# Editing a minibinder against a heme utilization protein

The target was a heme utilization protein from unclassified Candidatus Riflebacteria, possibly a single domain of it. The site lay at its C-terminal end, where short helices and loops present hydrophobic residues among polar side chains and backbone groups. All structures and outcomes were computed, not measured.

Target sequence: MTTAQIASLSTDQIADLTTTQAKGLTALQIKALSTDQVAEIEAVDIQQFTATQIAAFTTTQIPALTSDQINALSATQIKALTTAQITSLSNAQIDNFTSDDIQALTNVQISKLTTTQITGLSTDQIAALTTSQISALTPDQVAVMTTDQIQALNFA

Starting binder sequence: SSLKEKFKGLKRFIDILEDKIPKDSEYAKEMKEIRKELERIIRSGNYSVEALEEIHKKAIKTIIKAQQ

This is the structural model for those sequences.
């Protein structure tokens, strides 16, 4: 299937992709999807995406990921997000990150969270950071943390 | 934000971290010395990125040791 053929599929046709068909999407085919098409990929199919497929989403497409799709990501898939993809996540999307999702972020990914994203983290999410991840926080990120967020940091 | 504002944010961070350390811990004295060095920089206005990063790293290392 060409990128033009993929781009022409309706949202219903995207939702109807089998897991085998979804796993067969190339990086170029993923990049060719509209934001409406991205939002219609079933969460069970997202779960089967390789690191290469996850990294293929553009920064325009990343904000289109739904809460069900975000919740479907494994630790391996979260680690596969590029730093550009990390910075493109909305605070509403980051709100869907569980404690396990937060702990899956690499030190580089932590260091690239924007100051707006940092201030949006809940105290439960801040409490989930490991000591390695806390060490990865930059002075710029620390400077914008609220008193409640700093108090929630768990160094044990 | 300006480098001055980043130092002020770091001071607030260190002040709160200091509260997490028991007063009789050997690391309470170490954190207090880090805060005093930061206060000297703020008072003098001699801000640098290098000092910001150094103090930040020291504070993080100190609190991690204190909580082990």
């Amino acid at each position: 299937m060409t990128t033009a053929q993929i781009a022409s599929l309706s949202t219903d046709q995207i939702a109807d992709l089998t897991t085998t068909q979804a796993k067969g999407l190339t990086a170029l085919q993923i990049k060719a999807l509209s934001t409406d098409q991205v939002a219609e990929i079933e969460a069970v199919d997202i779960q089967q995406f390789t690191a290469t497929q996850i990294a293929a989403f553009t920064t325009t497409q990343i904000p289109a990921l739904t809460s069900d799709q975000i919740n479907a990501l494994s630790a391996t898939q979260i680690k596969a997000l590029t730093t550009a993809q990390i910075t493109s996540l909305s605070n509403a999307q980051i709100d869907n990150f569980t404690s396990d999702d937060i702990q899956a972020l690499t030190n580089v990914q932590i260091s690239k969270l924007t100051t707006t994203q940092i201030t949006g983290l809940s105290t439960d999410q801040i409490a989930a950071l490991t000591t390695s991840q806390i060490s990865a926080l930059t002075p710029d990120q620390v400077a914008v943390m609220t008193t409640d967020q700093i108090q929630a940091l768990n160094f044990a | 934000s300006s480098l001055k504002e980043k130092f002020k944010g770091l001071k607030r961070f260190i002040d709160i971290l200091e509260d997490k350390i028991p007063k009789d811990s050997e690391y309470a004295k170490e954190m207090k010395e880090i805060r005093k060095e930061l206060e000297r920089i703020i008072r003098s206005g001699n801000y640098s990125v290098e000092a910001l990063e150094e103090i930040h790293k020291k504070a993080i290392k100190t609190i991690i040791k204190a909580q082990q």

The 68-residue binder faced the site, target residues T131 to A156, with helices 1 and 3. Each design edited the best binder so far, called the parent.

## 1. F13→N/L52→A

In predicted binding, F13→N/L52→A was a large step backward from the parent. In helix 1, F13 had rested against target V142, I150 and L153. Asparagine hydrogen-bonded to the V142 backbone but lost L153. In helix 3, alanine only grazed target P139, which L52 had covered. Both edits removed hydrophobic bulk, a likely cost.

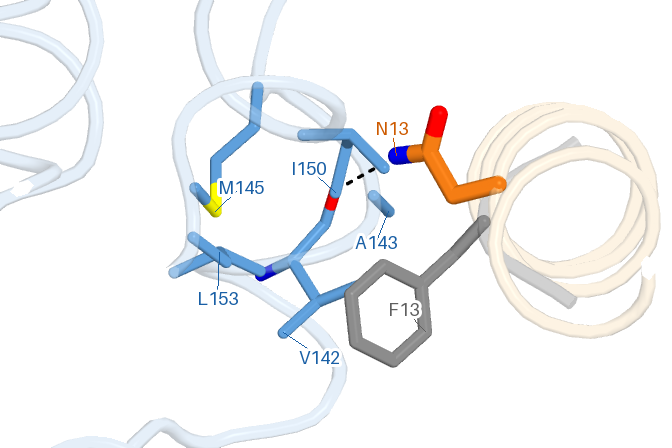
F13→N by target V142, I150 and L153, with the old side chain gray, the new one orange and target residues blue. In every panel, a dashed line is a polar contact in that particular model; the description keeps to bonds found in a majority of the models.

## 2. F13→Y/L17→Y/K20→E

Predicted binding by the F13→Y/L17→Y/K20→E variant trailed far behind the parent's. In helix 1, L17 and K20 had both touched target F155, and K20 had hydrogen-bonded to the Q151 and L153 backbone. No reliable complex emerged. Glutamate cannot donate those bonds, and the tyrosines may have crowded the interface.

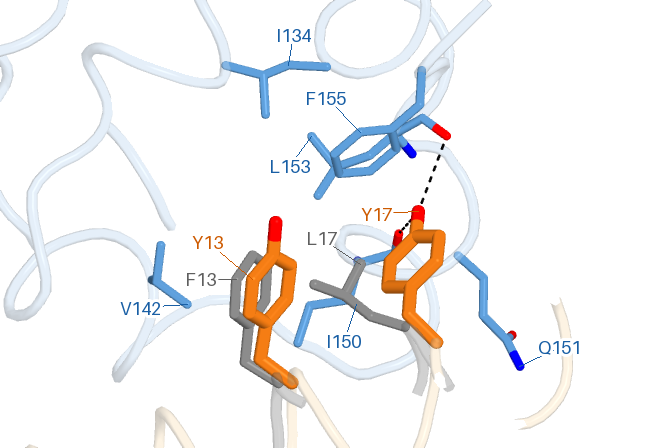
F13→Y/L17→Y by target V142, I150 and F155.

## 3. E53→L/I63→K

E53→L/I63→K sent predicted binding sharply down versus the parent. In helix 3, E53 had merely brushed target P139, while I63 had lain against F155. The variant's placement was uncertain. A charge beside that hydrophobic ring may have been unfavorable, but neither edit was tested alone.

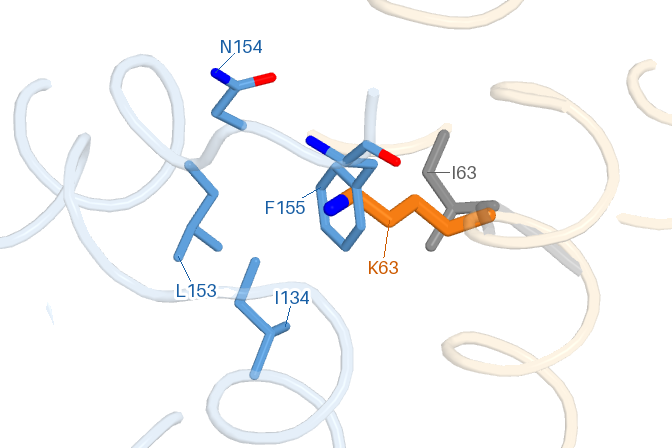
I63→K, overlaid on the parent's pose, by target L153 and F155.

## 4. L38→V/N46→R

L38→V/N46→R was a predicted improvement in binding and became the parent. Neither position 38, in helix 2, nor position 46, in a loop, touched the target consistently before or after. Binder F13 lost its contact with target L153. The contacts did not explain the gain.

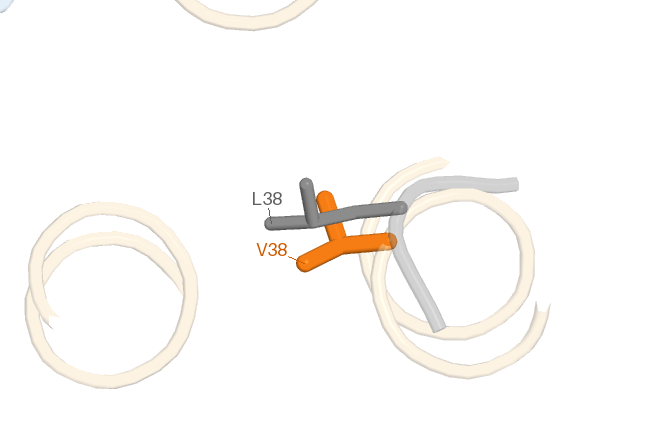
L38→V, with no target residue near enough to draw.

## 5. R12→E/F13→V

Modelled binding of the R12→E/F13→V variant fell far short of the parent's, and no dependable pose was found. In helix 1, R12 had hydrogen-bonded to the target's M145 backbone, and F13 had covered V142 and I150. Glutamate cannot replace arginine as a donor, and valine has less reach than phenylalanine, so either could have contributed.

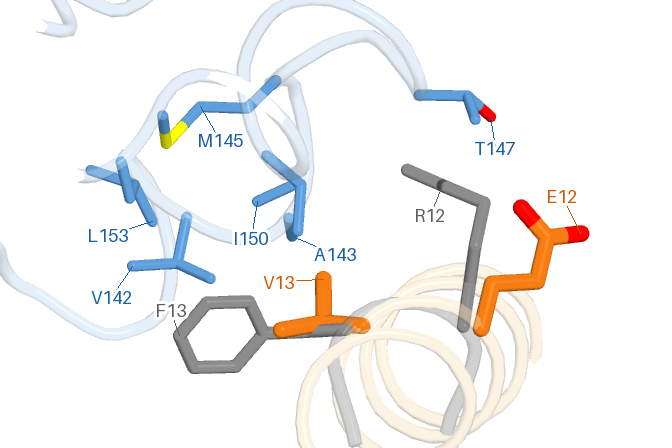
R12→E/F13→V by target V142, M145 and I150.

## 6. I63→M

With I63→M, predicted binding went up, and the edit was carried forward. Both side chains met target F155 from helix 3, but flexible, unbranched methionine may have fitted the ring better. Binder I64 also gained contact with F155, while K20 stopped packing against Q151 and F155.

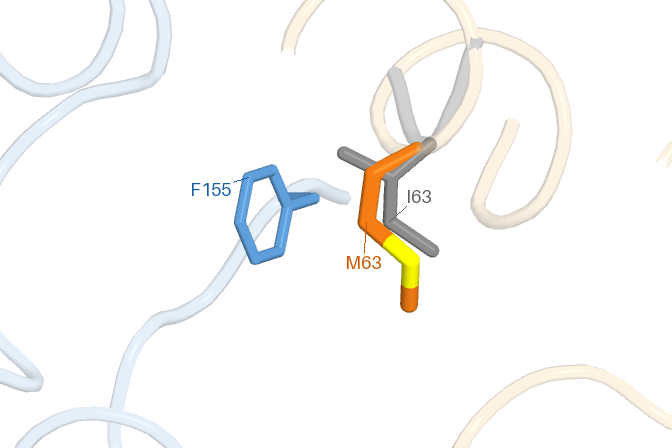
I63→M beside target F155.

## 7. R12→T/I16→Y/H56→F

For predicted binding, R12→T/I16→Y/H56→F was a major setback, and the binder adopted a different pose. Threonine lost R12's hydrogen bonds to target M145 and T147. Position 16 in helix 1 moved from T147 and I150 to T131. In helix 3, H56 had bonded to the L137 backbone and touched T138, P139 and V142, whereas phenylalanine met I134, V142, L153 and F155. Losing polar anchors may have let the binder shift.

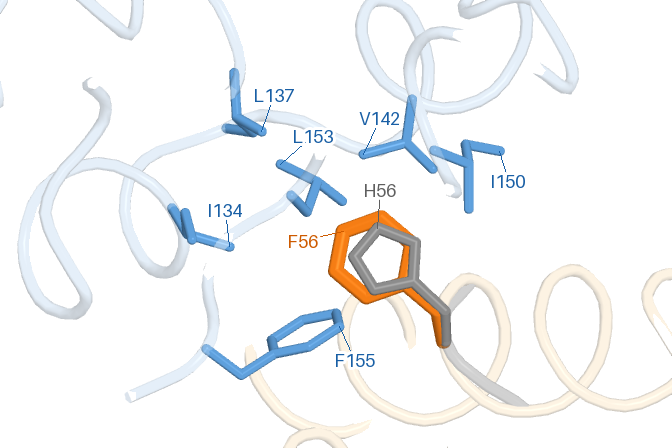
H56→F, with the parent overlaid on the new pose, by target I134, V142 and F155.

## 8. H56→V

The H56→V variant lagged far behind the parent in predicted binding and could not be placed with confidence. Valine is shorter than histidine and cannot make its hydrogen bond to the target's L137 backbone, a contact this parent may have depended on.

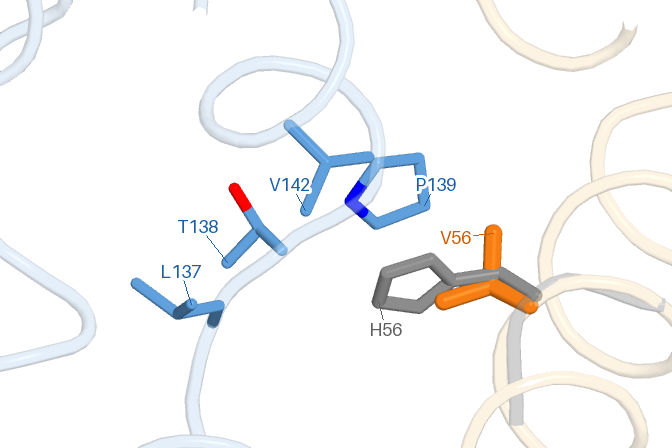
H56→V, overlaid on the parent's pose, by target L137, P139 and V142.

## 9. K6→A/M63→F/I64→Y

K6→A/M63→F/I64→Y drove predicted binding steeply down, leaving no trustworthy pose. In helix 1, K6 had formed a salt bridge with target D140, which alanine cannot do. M63 and I64 had both contacted F155, and I64 also T131. Two rigid rings may have been too bulky there.

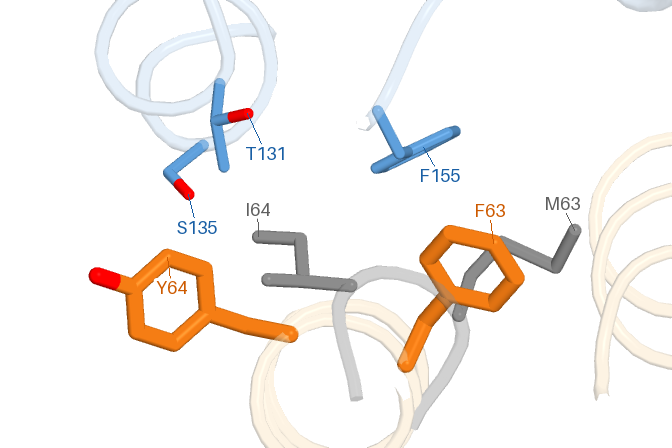
M63→F/I64→Y by target T131, S135 and F155.

## 10. K6→G/F13→W/E53→K

In computed binding, K6→G/F13→W/E53→K was a large step back. Tryptophan kept F13's contacts with target V142, I150 and L153, but glycine gave up the D140 salt bridge and K53 made no lasting contact. Binder H56 also slipped off T138 and P139. The damage may therefore have arisen around target residues 138–140.

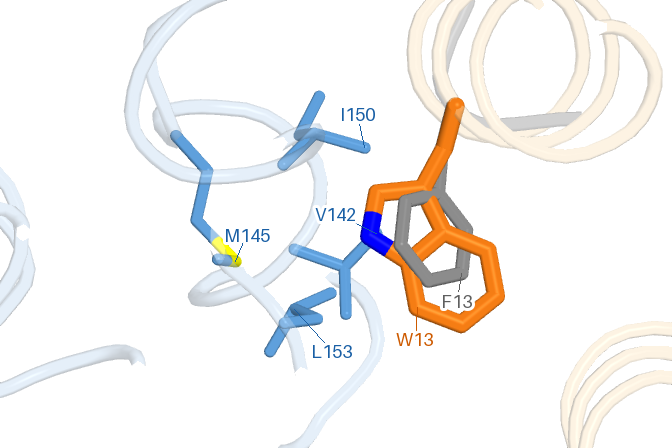
F13→W by target V142, I150 and L153.

## 11. F13→N/K20→M

Predicted binding by the F13→N/K20→M variant was far weaker than the parent's. Asparagine again bonded to the target's V142 backbone and lost L153. Methionine exchanged K20's hydrogen bond to the Q151 backbone for packing against that residue. The pair alone could not show which edit mattered.

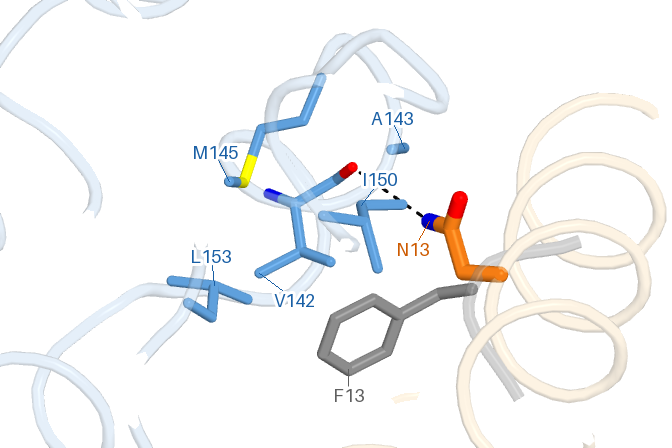
F13→N by target V142, M145 and I150.

## 12. F13→N

F13→N alone took predicted binding far below the parent's. Asparagine bonded to the target's V142 backbone, but of F13's packing partners, V142, I150 and L153, it kept only I150. A hydrogen bond apparently could not repay the lost hydrophobic cover, which could also account for designs 1 and 11.

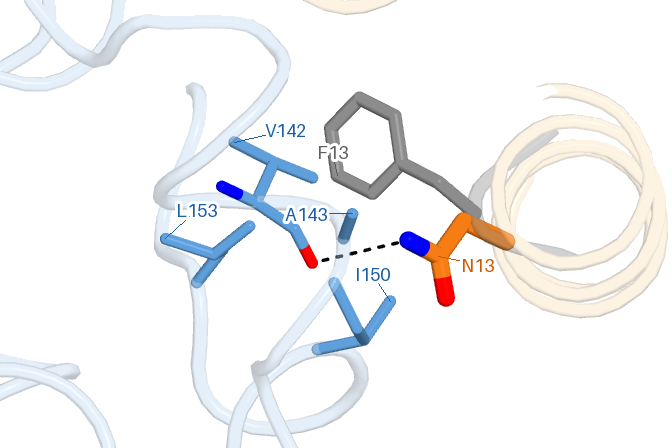
F13→N by target V142, I150 and L153.

## 13. R12→Y/E53→N

R12→Y/E53→N was a step backward in predicted binding. Tyrosine kept a hydrogen bond to target T147 and added contact with I150, but lost arginine's bond to the M145 backbone. Position 53 still only skimmed P139, making the lost bond the likelier cause.

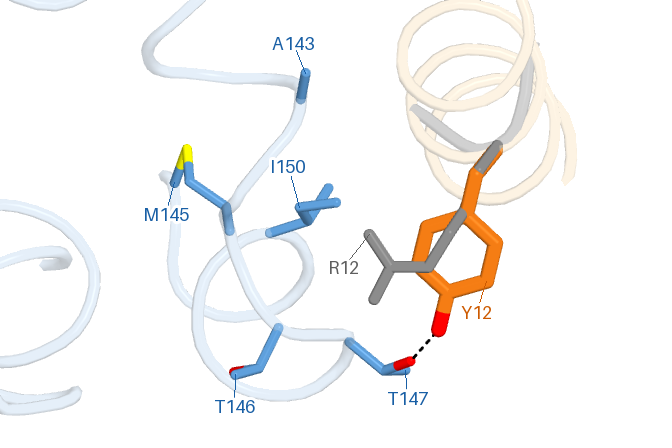
R12→Y by target M145, T147 and I150.

## 14. K20→M/K29→E/E53→D

Predicted binding by the K20→M/K29→E/E53→D variant surpassed the parent's, and all three edits were kept. Methionine again packed against target Q151 in place of lysine's backbone bond. Position 29, in helix 2, remained without stable target contact, and position 53 remained at the fringe of P139. Better packing or the more negative charge may have helped, but no edit was isolated.

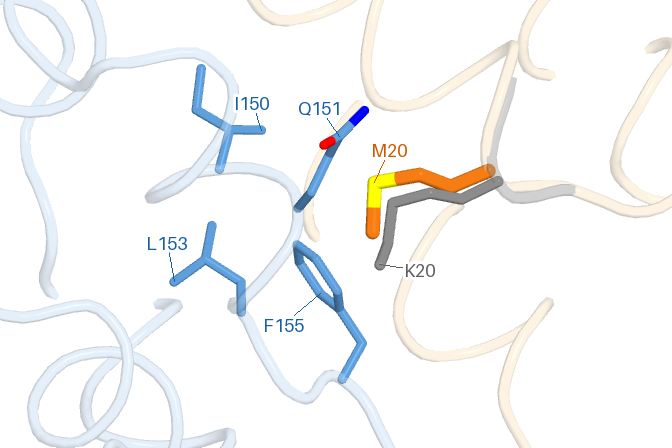
K20→M by target Q151, L153 and F155.

## 15. L52→A/H56→V/Q67→K

L52→A/H56→V/Q67→K left predicted binding about level, and the parent was retained. Alanine still touched target P139, and lysine kept Q67's contacts with F155 and A156 from the end of helix 3. Valine lost L137 and T138 but held P139 and V142. Binder L10 gained P139, and I60 gained I134. Given design 8, the need for histidine apparently depended on the surrounding sequence.

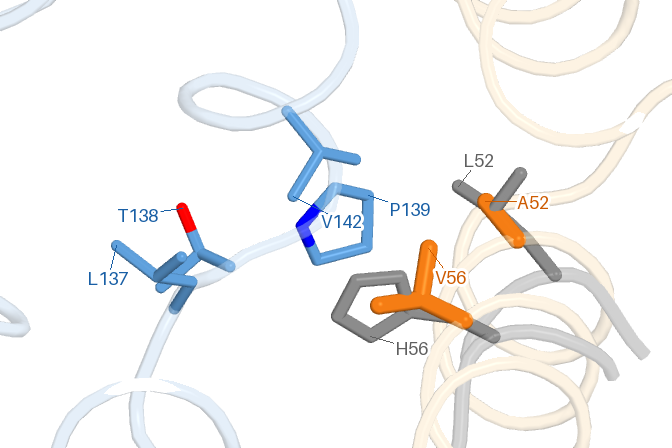
L52→A/H56→V by target L137, P139 and V142.

## 16. F13→Y/I16→V

In predicted binding, F13→Y/I16→V lost ground to the parent. Tyrosine kept target V142 and I150 and added L153, while valine kept T147 and I150 and added Q151. These contacts did not explain the decline, though a hydroxyl in hydrophobic surroundings or valine's smaller volume could have been costly.

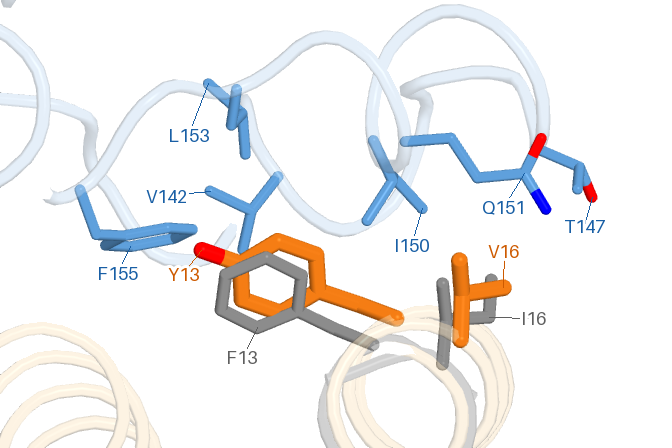
F13→Y/I16→V by target V142, T147 and I150.

## The overall best design

Design 14 was the best, carrying K20→M/K29→E/L38→V/N46→R/E53→D/I63→M. Its predicted binding was far better than the starting binder's, and its interface was modelled with confidence.

Final binder sequence: SSLKEKFKGLKRFIDILEDMIPKDSEYAEEMKEIRKEVERIIRSGRYSVEALDEIHKKAIKTMIKAQQ

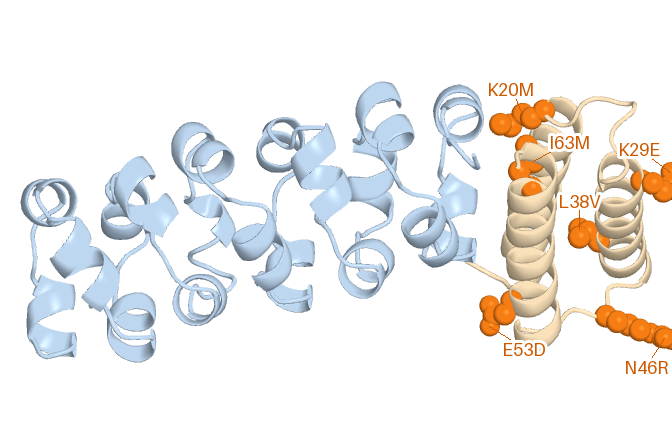
The final complex, with the target pale blue, the binder pale orange and side chains changed from the start as orange spheres.

## What the target wants

The predictions favored a hydrophobic center, with binder F13 on target V142 and I150, and I16 on T147 and I150. Around target F155 they favored aliphatic side chains at binder L17, M63 and I64, with methionine preferred to isoleucine at 63. Binder M20 on Q151, L52 on P139, I60 on S135 and Q67 on F155 and A156 completed the packing.

Polar anchors framed this center: binder K6 paired with target D140, R12 bonded to the M145 backbone and T147, and H56 bonded to the L137 backbone. H56 was replaceable in only one combination.

The predictions disfavored asparagine at binder position 13 and, in one parent, valine alone at 56. Less certainly, because these edits came in groups, they argued against any other replacement tried for F13, against removing K6 or R12, and against lysine or aromatic rings at 63.